Designing a minibinder against a universal stress protein

The target is a universal stress protein from Sphaerotilaceae.

Target sequence: MYRNILVPLDGSETALRGLREALRLAEHRPSTLHLLHVLADYPLMVEMSRGVDFEVSRQRLRQHGAQVLAVGERLAAQAGIECRSTVCEAQGQRVADLIVAEARQQHCGLIVIGSHGRRGVGHALLGSDAELVARLAPMPVLLVKGASDSGHAE

Starting binder sequence: MRRKRRFRVIVLRARGKDSDEPAPPAEILFNLDSDYFSPEDVEEFIEHYRRLFRTDPEYPGPASFEIEVEEVEFEVEEED

In silico complex, binder last:
């Protein structure tokens, strides 16, 4: 279960909570974290709607994805935990499908994802990519919902 | 195409020392129609969290810690 752990990262504090939880699970184990950043179609479309060239927009988003992963790599290194990183482009596919596919490809026995949702998946609410992954994946999925997401008095 | 999948959901709840409001739960879903895990994996997961709640300074310390287990079904839209 803990040998290979997939951790999707998007640069948000929510995703970093997922990573920190995965690091705690991997502590004192021969675990490898597989960090994944998915370049979703929407941010690319937004850049292009502002007149930015397609290839320039794509490269900027890939560079941002690499920076997101670099943060995760530093955290894993500080904890003494082996990790590997991948950037992947959605290209019309659902983000959740790409996350599950990467977990299968890397032989991950667990996916750890930060989630914004306030309701558990058992209440039949599908509000995010994380909750869709939890329902699609054949391997166990840990949804990490931080107290700080609810502490903003919204 | 919609399919029903069965899950064992383990909900971890912790109450912070400085708050009457519980932290939002962490949830782990085990797909019961899959062979990606063993019963030992479930037990090890539960024991790991019990240990963290007792020892890790980033978790609520001696506050309450609850583990709830339920089985649920979801409809999932799958692509061919």
């Amino acid at each position: 279960m803990y040998r290979n752990i997939l951790v999707p990262l998007d640069g948000s504090e929510t995703a970093l909570r997922g990573l920190r939880e995965a690091l705690r699970l991997a502590e004192h184990r021969p675990s490898t974290l597989h960090l994944l950043h998915v370049l979703a179609d929407y941010p690319l479309m937004v850049e292009m709607s502002r007149g930015v060239d397609f290839e320039v927009s794509r490269q900027r988003l890939r560079q941002h994805g690499a920076q997101v992963l670099a943060v995760g790599e530093r955290l894993a290194a500080q904890a003494g935990i082996e990790c590997r990183s991948t950037v992947c482009e959605a290209q019309g596919q659902r983000v959740a499908d790409l996350i599950v596919a990467e977990a299968r490809q890397q032989h991950c026995g667990l996916i750890v994802i930060g989630s914004h949702g306030r309701r558990g998946v058992g209440h039949a609410l599908l509000g995010s990519d994380a909750e869709l992954v939890a329902r699609l994946a054949p391997m166990p999925v840990l949804l990490v919902k931080g107290a700080s997401d609810s502490g903003h008095a919204e | 195409m919609r399919r029903k999948r069965r899950f064992r959901v383990i909900v971890l709840r912790a109450r912070g020392k400085d708050s009457d409001e519980p932290a939002p739960p962490a949830e782990i879903l085990f797909n019961l129609d899959s062979d990606y895990f063993s019963p030992e994996d479930v037990e090890e997961f539960i024991e790991h969290y019990r240990r963290l709640f007792r020892t890790d300074p980033e978790y609520p310390g001696p506050a309450s810690f609850e583990i709830e287990v339920e089985e649920v079904e979801f409809e999932v839209e799958e692509e061919d």

All structures and binding effects described here are computed predictions, plausible but not measured.

The first variant, P24F+L29W+E79N, ranks higher than the starting binder. In the binder's second strand, Phe24 lies against target Glu21, whereas proline touched Gly146 and Ala147. Trp29 keeps leucine's backbone hydrogen bond to target Val141 and its contacts with Ala134 and Leu143, but trades Val121 for Arg135. In the binder's tail, Asn79 hydrogen-bonds to target Asp97, which the like-charged glutamate only grazed. Any of these could contribute, and all three carry forward in the incumbent, the best design so far.

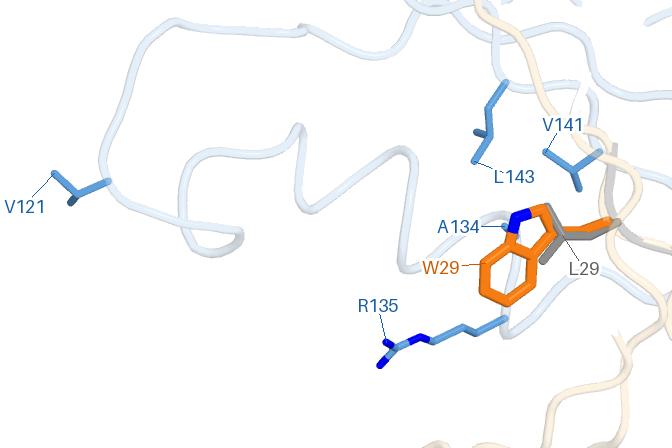
L29W beside target Val121, Ala134, Arg135 and Leu143, with the old side chain gray, the new one orange and target residues blue. Only one of the repeated predictions is pictured each time, with dashes for its possible hydrogen bonds; a bond that most other predictions lack is treated as absent in the text.

With I28P+N79G, the modelled interface deteriorates sharply. Binder Ile28, in the second strand, rests on target Pro140 and Leu142, while proline keeps only Leu142. Proline also suits a regular strand poorly, and the adjacent binder Glu27 loses side-chain contact with target Leu143. Meanwhile Gly79 gives up the hydrogen bond to target Asp97, so either replacement may be responsible.

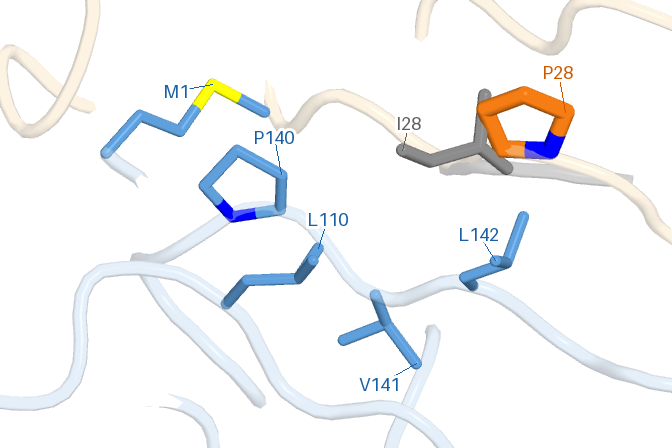
I28P near target Pro140, Val141 and Leu142.

W29F+Y59P ranks level with the incumbent, which stays. Binder Phe29 retains the backbone bond to target Val141 and the contacts with Ala134 and Leu143, losing Arg135. In the loop after the binder's helix, Pro59 gives up tyrosine's hydrogen bond to target Glu21 and its contact with Arg24. Neither the larger tryptophan ring nor these tyrosine contacts appear essential.

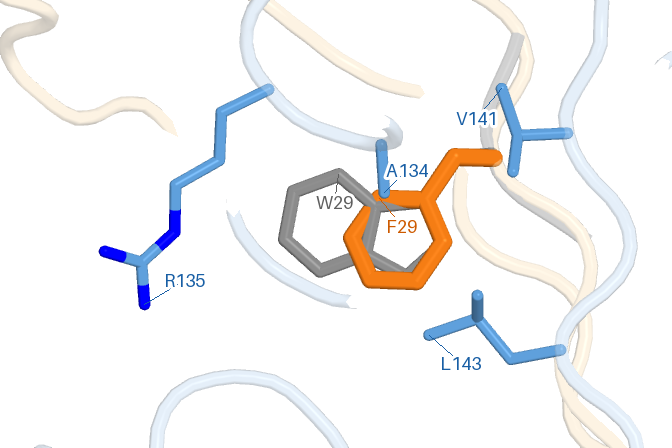
W29F with target Ala134, Arg135, Val141 and Leu143.

F7E+D41V is predicted to diminish binding. Phe7, in the binder's first strand, lies against target Arg135, and glutamate hardly reaches that residue despite its complementary charge. A ring may suit arginine's long side chain better here. In the binder's helix, Val41 touches target Met1 as aspartate did, but binder Phe30 loses its own contact with Met1. The two effects cannot be separated.

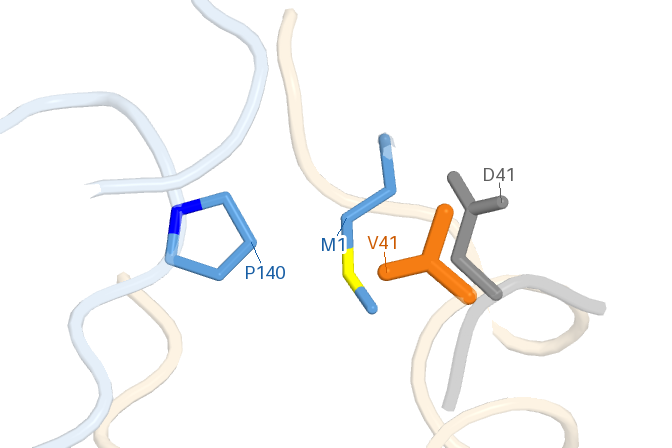
D41V near target Met1 and Pro140.

R5Y+N31M ranks far lower, and no reliable binding arrangement emerges. In the incumbent, binder Arg5 in the first strand hydrogen-bonds to the backbone of target Arg135 and Leu136. Binder Asn31 in the second strand bonds to the backbone of target Ala137 and touches Pro138. Methionine cannot reproduce asparagine's hydrogen bonding, and tyrosine differs greatly from arginine in shape, but without a dependable structure the cause remains uncertain.

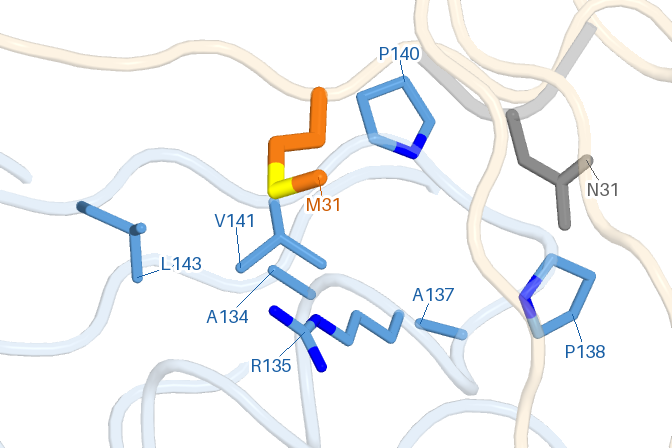
N31M laid onto the earlier design's pose, near target Ala137, Pro138 and Pro140.

The modelled interface improves with P25D+L52A, and this variant becomes the incumbent. Asp25, in the binder's second strand, touches target Lys145 and pairs with its backbone, just as proline did. Position 52, in the binder's helix, has no lasting target contact as either leucine or alanine. The contacts do not explain the gain, and neither replacement can be credited alone.

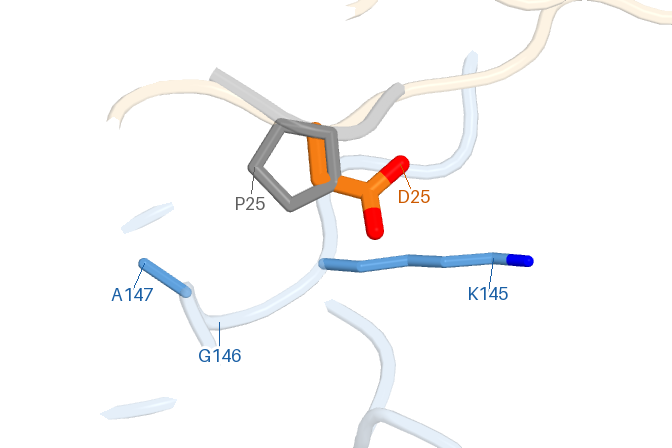
P25D beside target Lys145, Gly146 and Ala147.

E27P+Y59I+N79G is predicted to diminish binding greatly, and the binder's placement becomes uncertain. In the incumbent, binder Glu27 pairs with the backbone of target Leu143 and forms a salt bridge with Lys145. Proline lacks the amide hydrogen that strands use for pairing, which makes it a plausible culprit. However, Ile59 also removes the hydroxyl that bonds to target Glu21 and Arg24, and Gly79 removes the side chain that bonds to Asp97. N79G has now appeared in two large losses, never alone.

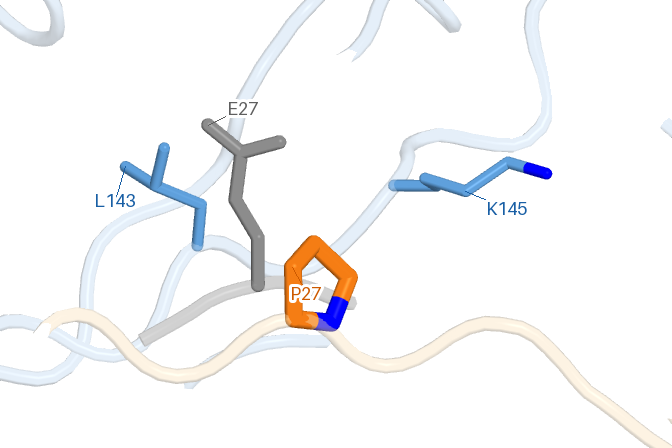
E27P with target Leu143 and Lys145.

For E27G+F30Y+E58Q, the ranking is essentially unchanged. Binder Gly27 loses the salt bridge to target Lys145 and the side-chain packing, yet keeps the backbone bond to Leu143. Further along that strand, Tyr30 covers target Met1 and Pro140 as phenylalanine did. In the binder's loop, Gln58 still touches target Arg24, without a salt bridge. Backbone pairing thus seems to matter more than either charge pair.

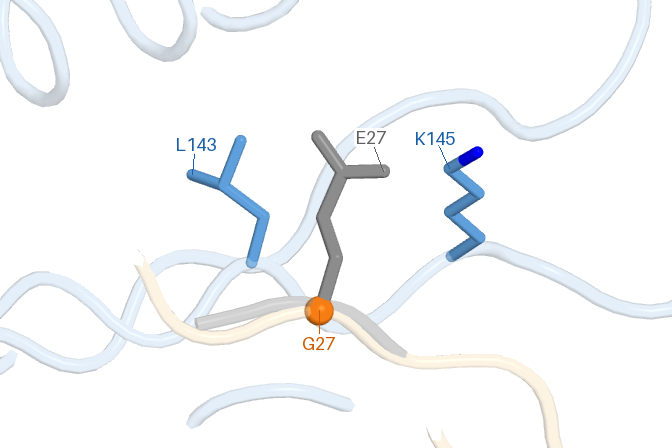
E27G with target Leu143 and Lys145.

E27N+F30W likewise leaves predicted binding about where it was. Binder Asn27 retains only the backbone bond to target Leu143, and Trp30 sits on target Met1 and Pro140. As in the Tyr30 variant, binder Phe37 loses contact with Pro140, so a larger ring at position 30 may simply take over part of its neighbor's role.

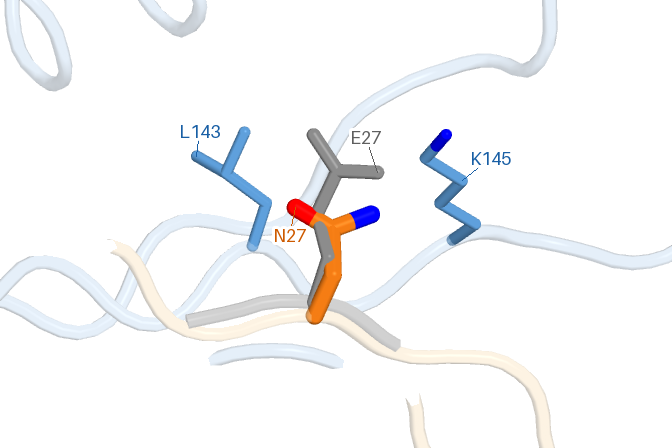
E27N with target Leu143 and Lys145.

The modelled interface holds steady with R5Y+E21A+D25K. Binder Lys25 keeps the backbone bond and contact with target Lys145 despite the charge reversal, which argues against charge attraction as the source of the P25D+L52A gain. Binder loop position 21 has no persistent target contact before or after. Binder Arg5 only brushes the target in this incumbent, as does Tyr5, so R5Y is not always harmful.

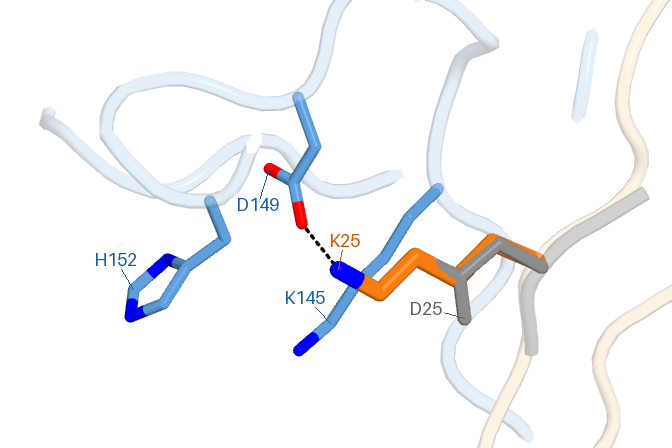
D25K near target Lys145, Asp149 and His152.

F30L+E58A+E77Q ranks alongside the incumbent. Binder Leu30 holds target Pro140 but lets go of Met1, suggesting that an aromatic ring is optional at this hydrophobic patch. Binder Ala58 still touches target Arg24 without the salt bridge. In the binder's third strand, Gln77 gains a backbone hydrogen bond to target Arg94, which glutamate only skimmed, with no net benefit.

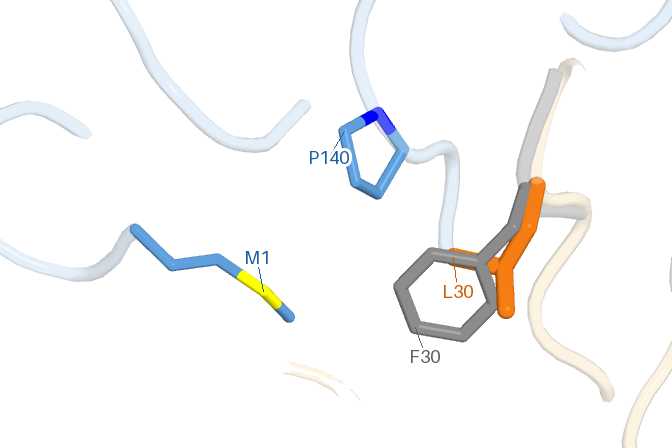
F30L beside target Met1 and Pro140.

Y36H+D41E is predicted neither to boost nor to diminish binding. In the loop before the binder's helix, His36 lies on target Pro138 and Met139 as tyrosine did, so a smaller ring seems sufficient. Binder Glu41 keeps the contact with target Met1 and adds a hydrogen bond to its backbone, while binder Phe45 gains contact with target Met1 and Tyr2. Added contacts do not necessarily raise a design's rank.

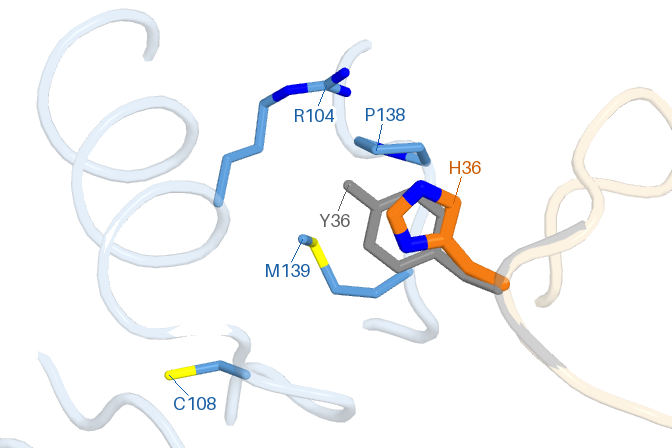
Y36H near target Arg104, Pro138 and Met139.

With D25Y+W29F, the ranking again stays put. Binder Tyr25 preserves the backbone bond and contact with target Lys145, as expected if this position works mainly through its main chain. Binder Phe29 keeps tryptophan's bond to target Val141 and contact with Ala134, and picks up Leu143 while binder Glu27 loses its packing there.

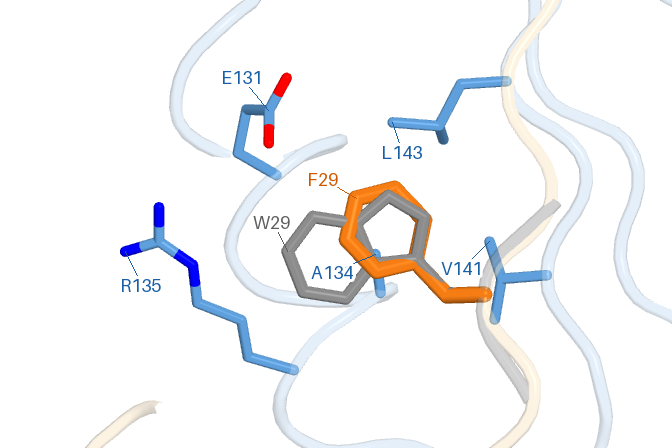
W29F among target Ala134, Arg135, Val141 and Leu143.

E27Q+E44N+Y59F makes no appreciable difference to the modelled interface. Binder Gln27 still pairs with and leans on target Leu143, but leaves Lys145. In the binder's helix, Asn44 loses glutamate's marginal contacts with target Tyr2 and Arg29. Binder Phe59, lacking a hydroxyl, no longer engages target Glu21 or Arg24. These polar contacts appear dispensable, perhaps because water can satisfy such surface groups about as well.

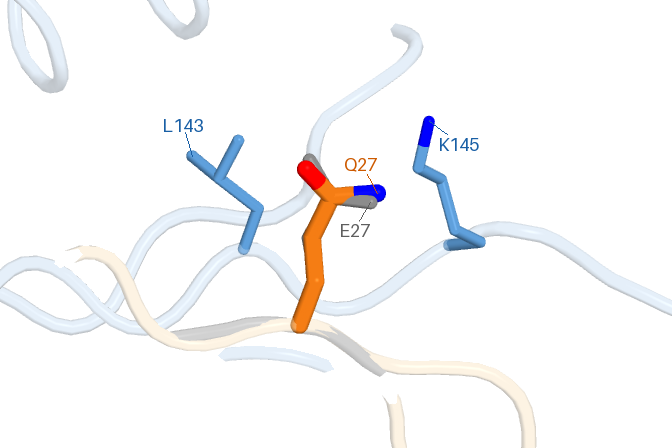
E27Q with target Leu143 and Lys145.

W29L+Y36F ranks about the same as the incumbent. Binder position 29 returns to its starting leucine and keeps the bond to target Val141 and contact with Ala134. This suggests that the first variant's gain did not rest on tryptophan alone. Binder Phe36 covers target Pro138 and Met139, so tyrosine's hydroxyl seems unnecessary there.

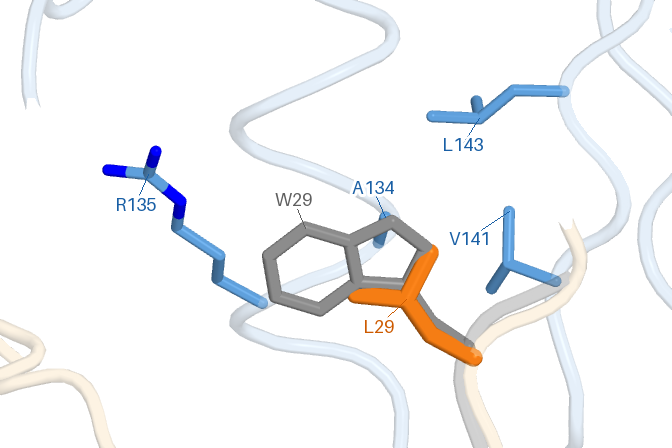
W29L with target Ala134, Val141 and Leu143.

Under I28K+S34N+D41N, the modelled interface deteriorates markedly. Binder Lys28 stays on target Leu142 and gains a hydrogen bond to Tyr2, but leaves Pro140 and brings a charge to a hydrophobic patch. In the binder's loop, Asn34 keeps serine's contact with target Pro138 and the bond to its backbone. Binder Asn41 loses target Met1, as does Phe30. Both replacements of Ile28 lose Pro140 and accompany large drops, which suggests that isoleucine matters, although Asn41 may share the responsibility here.

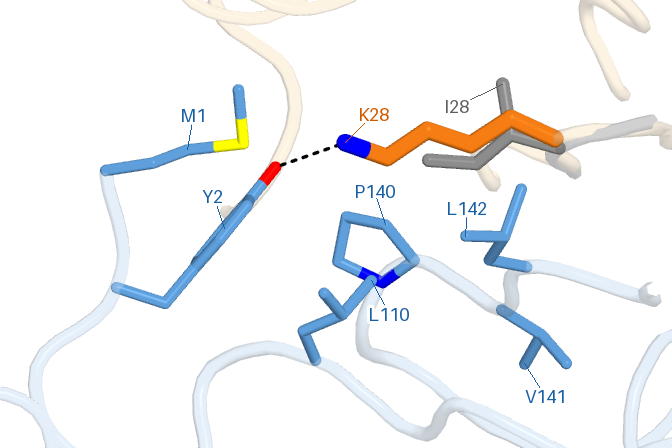
I28K near target Tyr2, Pro140 and Leu142.

N31L+V76E+E77L has little net effect on predicted binding. Binder Leu31 loses asparagine's hydrogen bond to the backbone of target Ala137. In the binder's third strand, Glu76 only grazes target Arg135, as valine did, and Leu77 drops glutamate's faint contacts with Arg94 and Leu136. Since this incumbent tolerates both Leu31 and, separately, Tyr5, lost hydrogen bonds do not readily explain the large drop with R5Y+N31M, which arose in an earlier design.

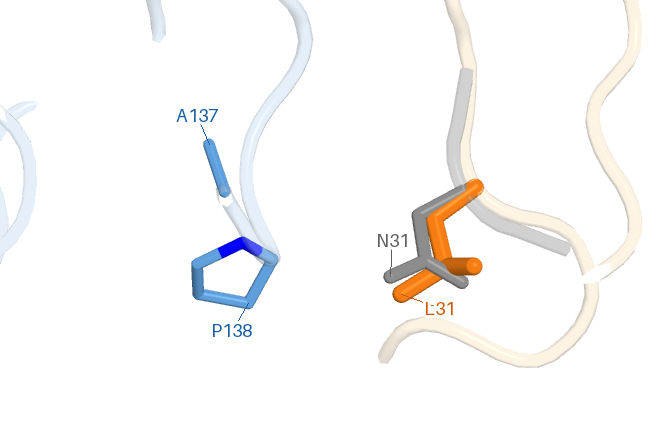
N31L beside target Ala137 and Pro138.

The best design overall is therefore the incumbent, P24F+P25D+L29W+L52A+E79N. It ranks far higher than the starting binder, and its interface is predicted with confidence.

Final binder sequence: MRRKRRFRVIVLRARGKDSDEPAFDAEIWFNLDSDYFSPEDVEEFIEHYRRAFRTDPEYPGPASFEIEVEEVEFEVEEND

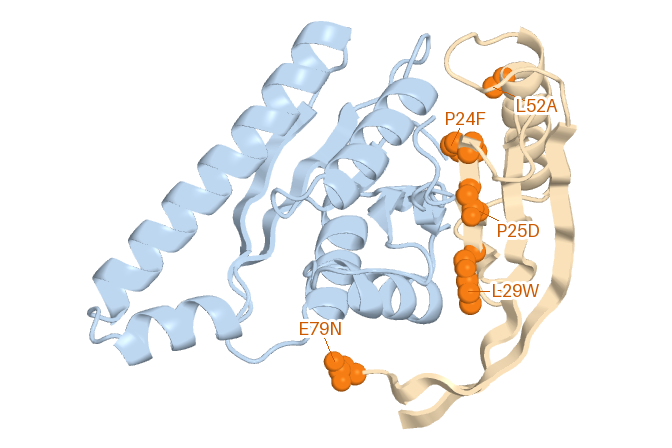
The whole final complex, with the target pale blue, the binder pale orange and the side chains that differ from the start as orange spheres.

Against this target, the predictions favor a binder strand that pairs with the target's strand, with binder positions 25, 27 and 29 bonded to the backbone of Lys145, Leu143 and Val141. Side chains there are flexible in identity: aspartate, lysine or tyrosine serves at 25, glutamate, glutamine, asparagine or glycine at 27, and leucine, phenylalanine or tryptophan at 29, against target Ala134.

The predictions also favor hydrophobic cover around target Pro140. Binder position 28 appears the most demanding, with isoleucine spanning target Pro140 and Leu142. Position 30 accepts leucine or an aromatic residue, and position 36 accepts several rings over target Pro138 and Met139. Worth keeping, though never tested alone, are binder Phe7 on target Arg135, Phe24 on Glu21, an acidic residue at 41 beside Met1, and Asn79 bonded to Asp97. The salt bridges to target Lys145 and Arg24 appear optional.

The replacements to avoid are those found only in lower-ranking variants, chiefly proline at binder position 27 or 28, lysine at 28 and glycine at 79. Glutamate at 7, methionine at 31, and valine or asparagine at 41 also warrant caution. Each came with other replacements, so its individual cost remains an inference.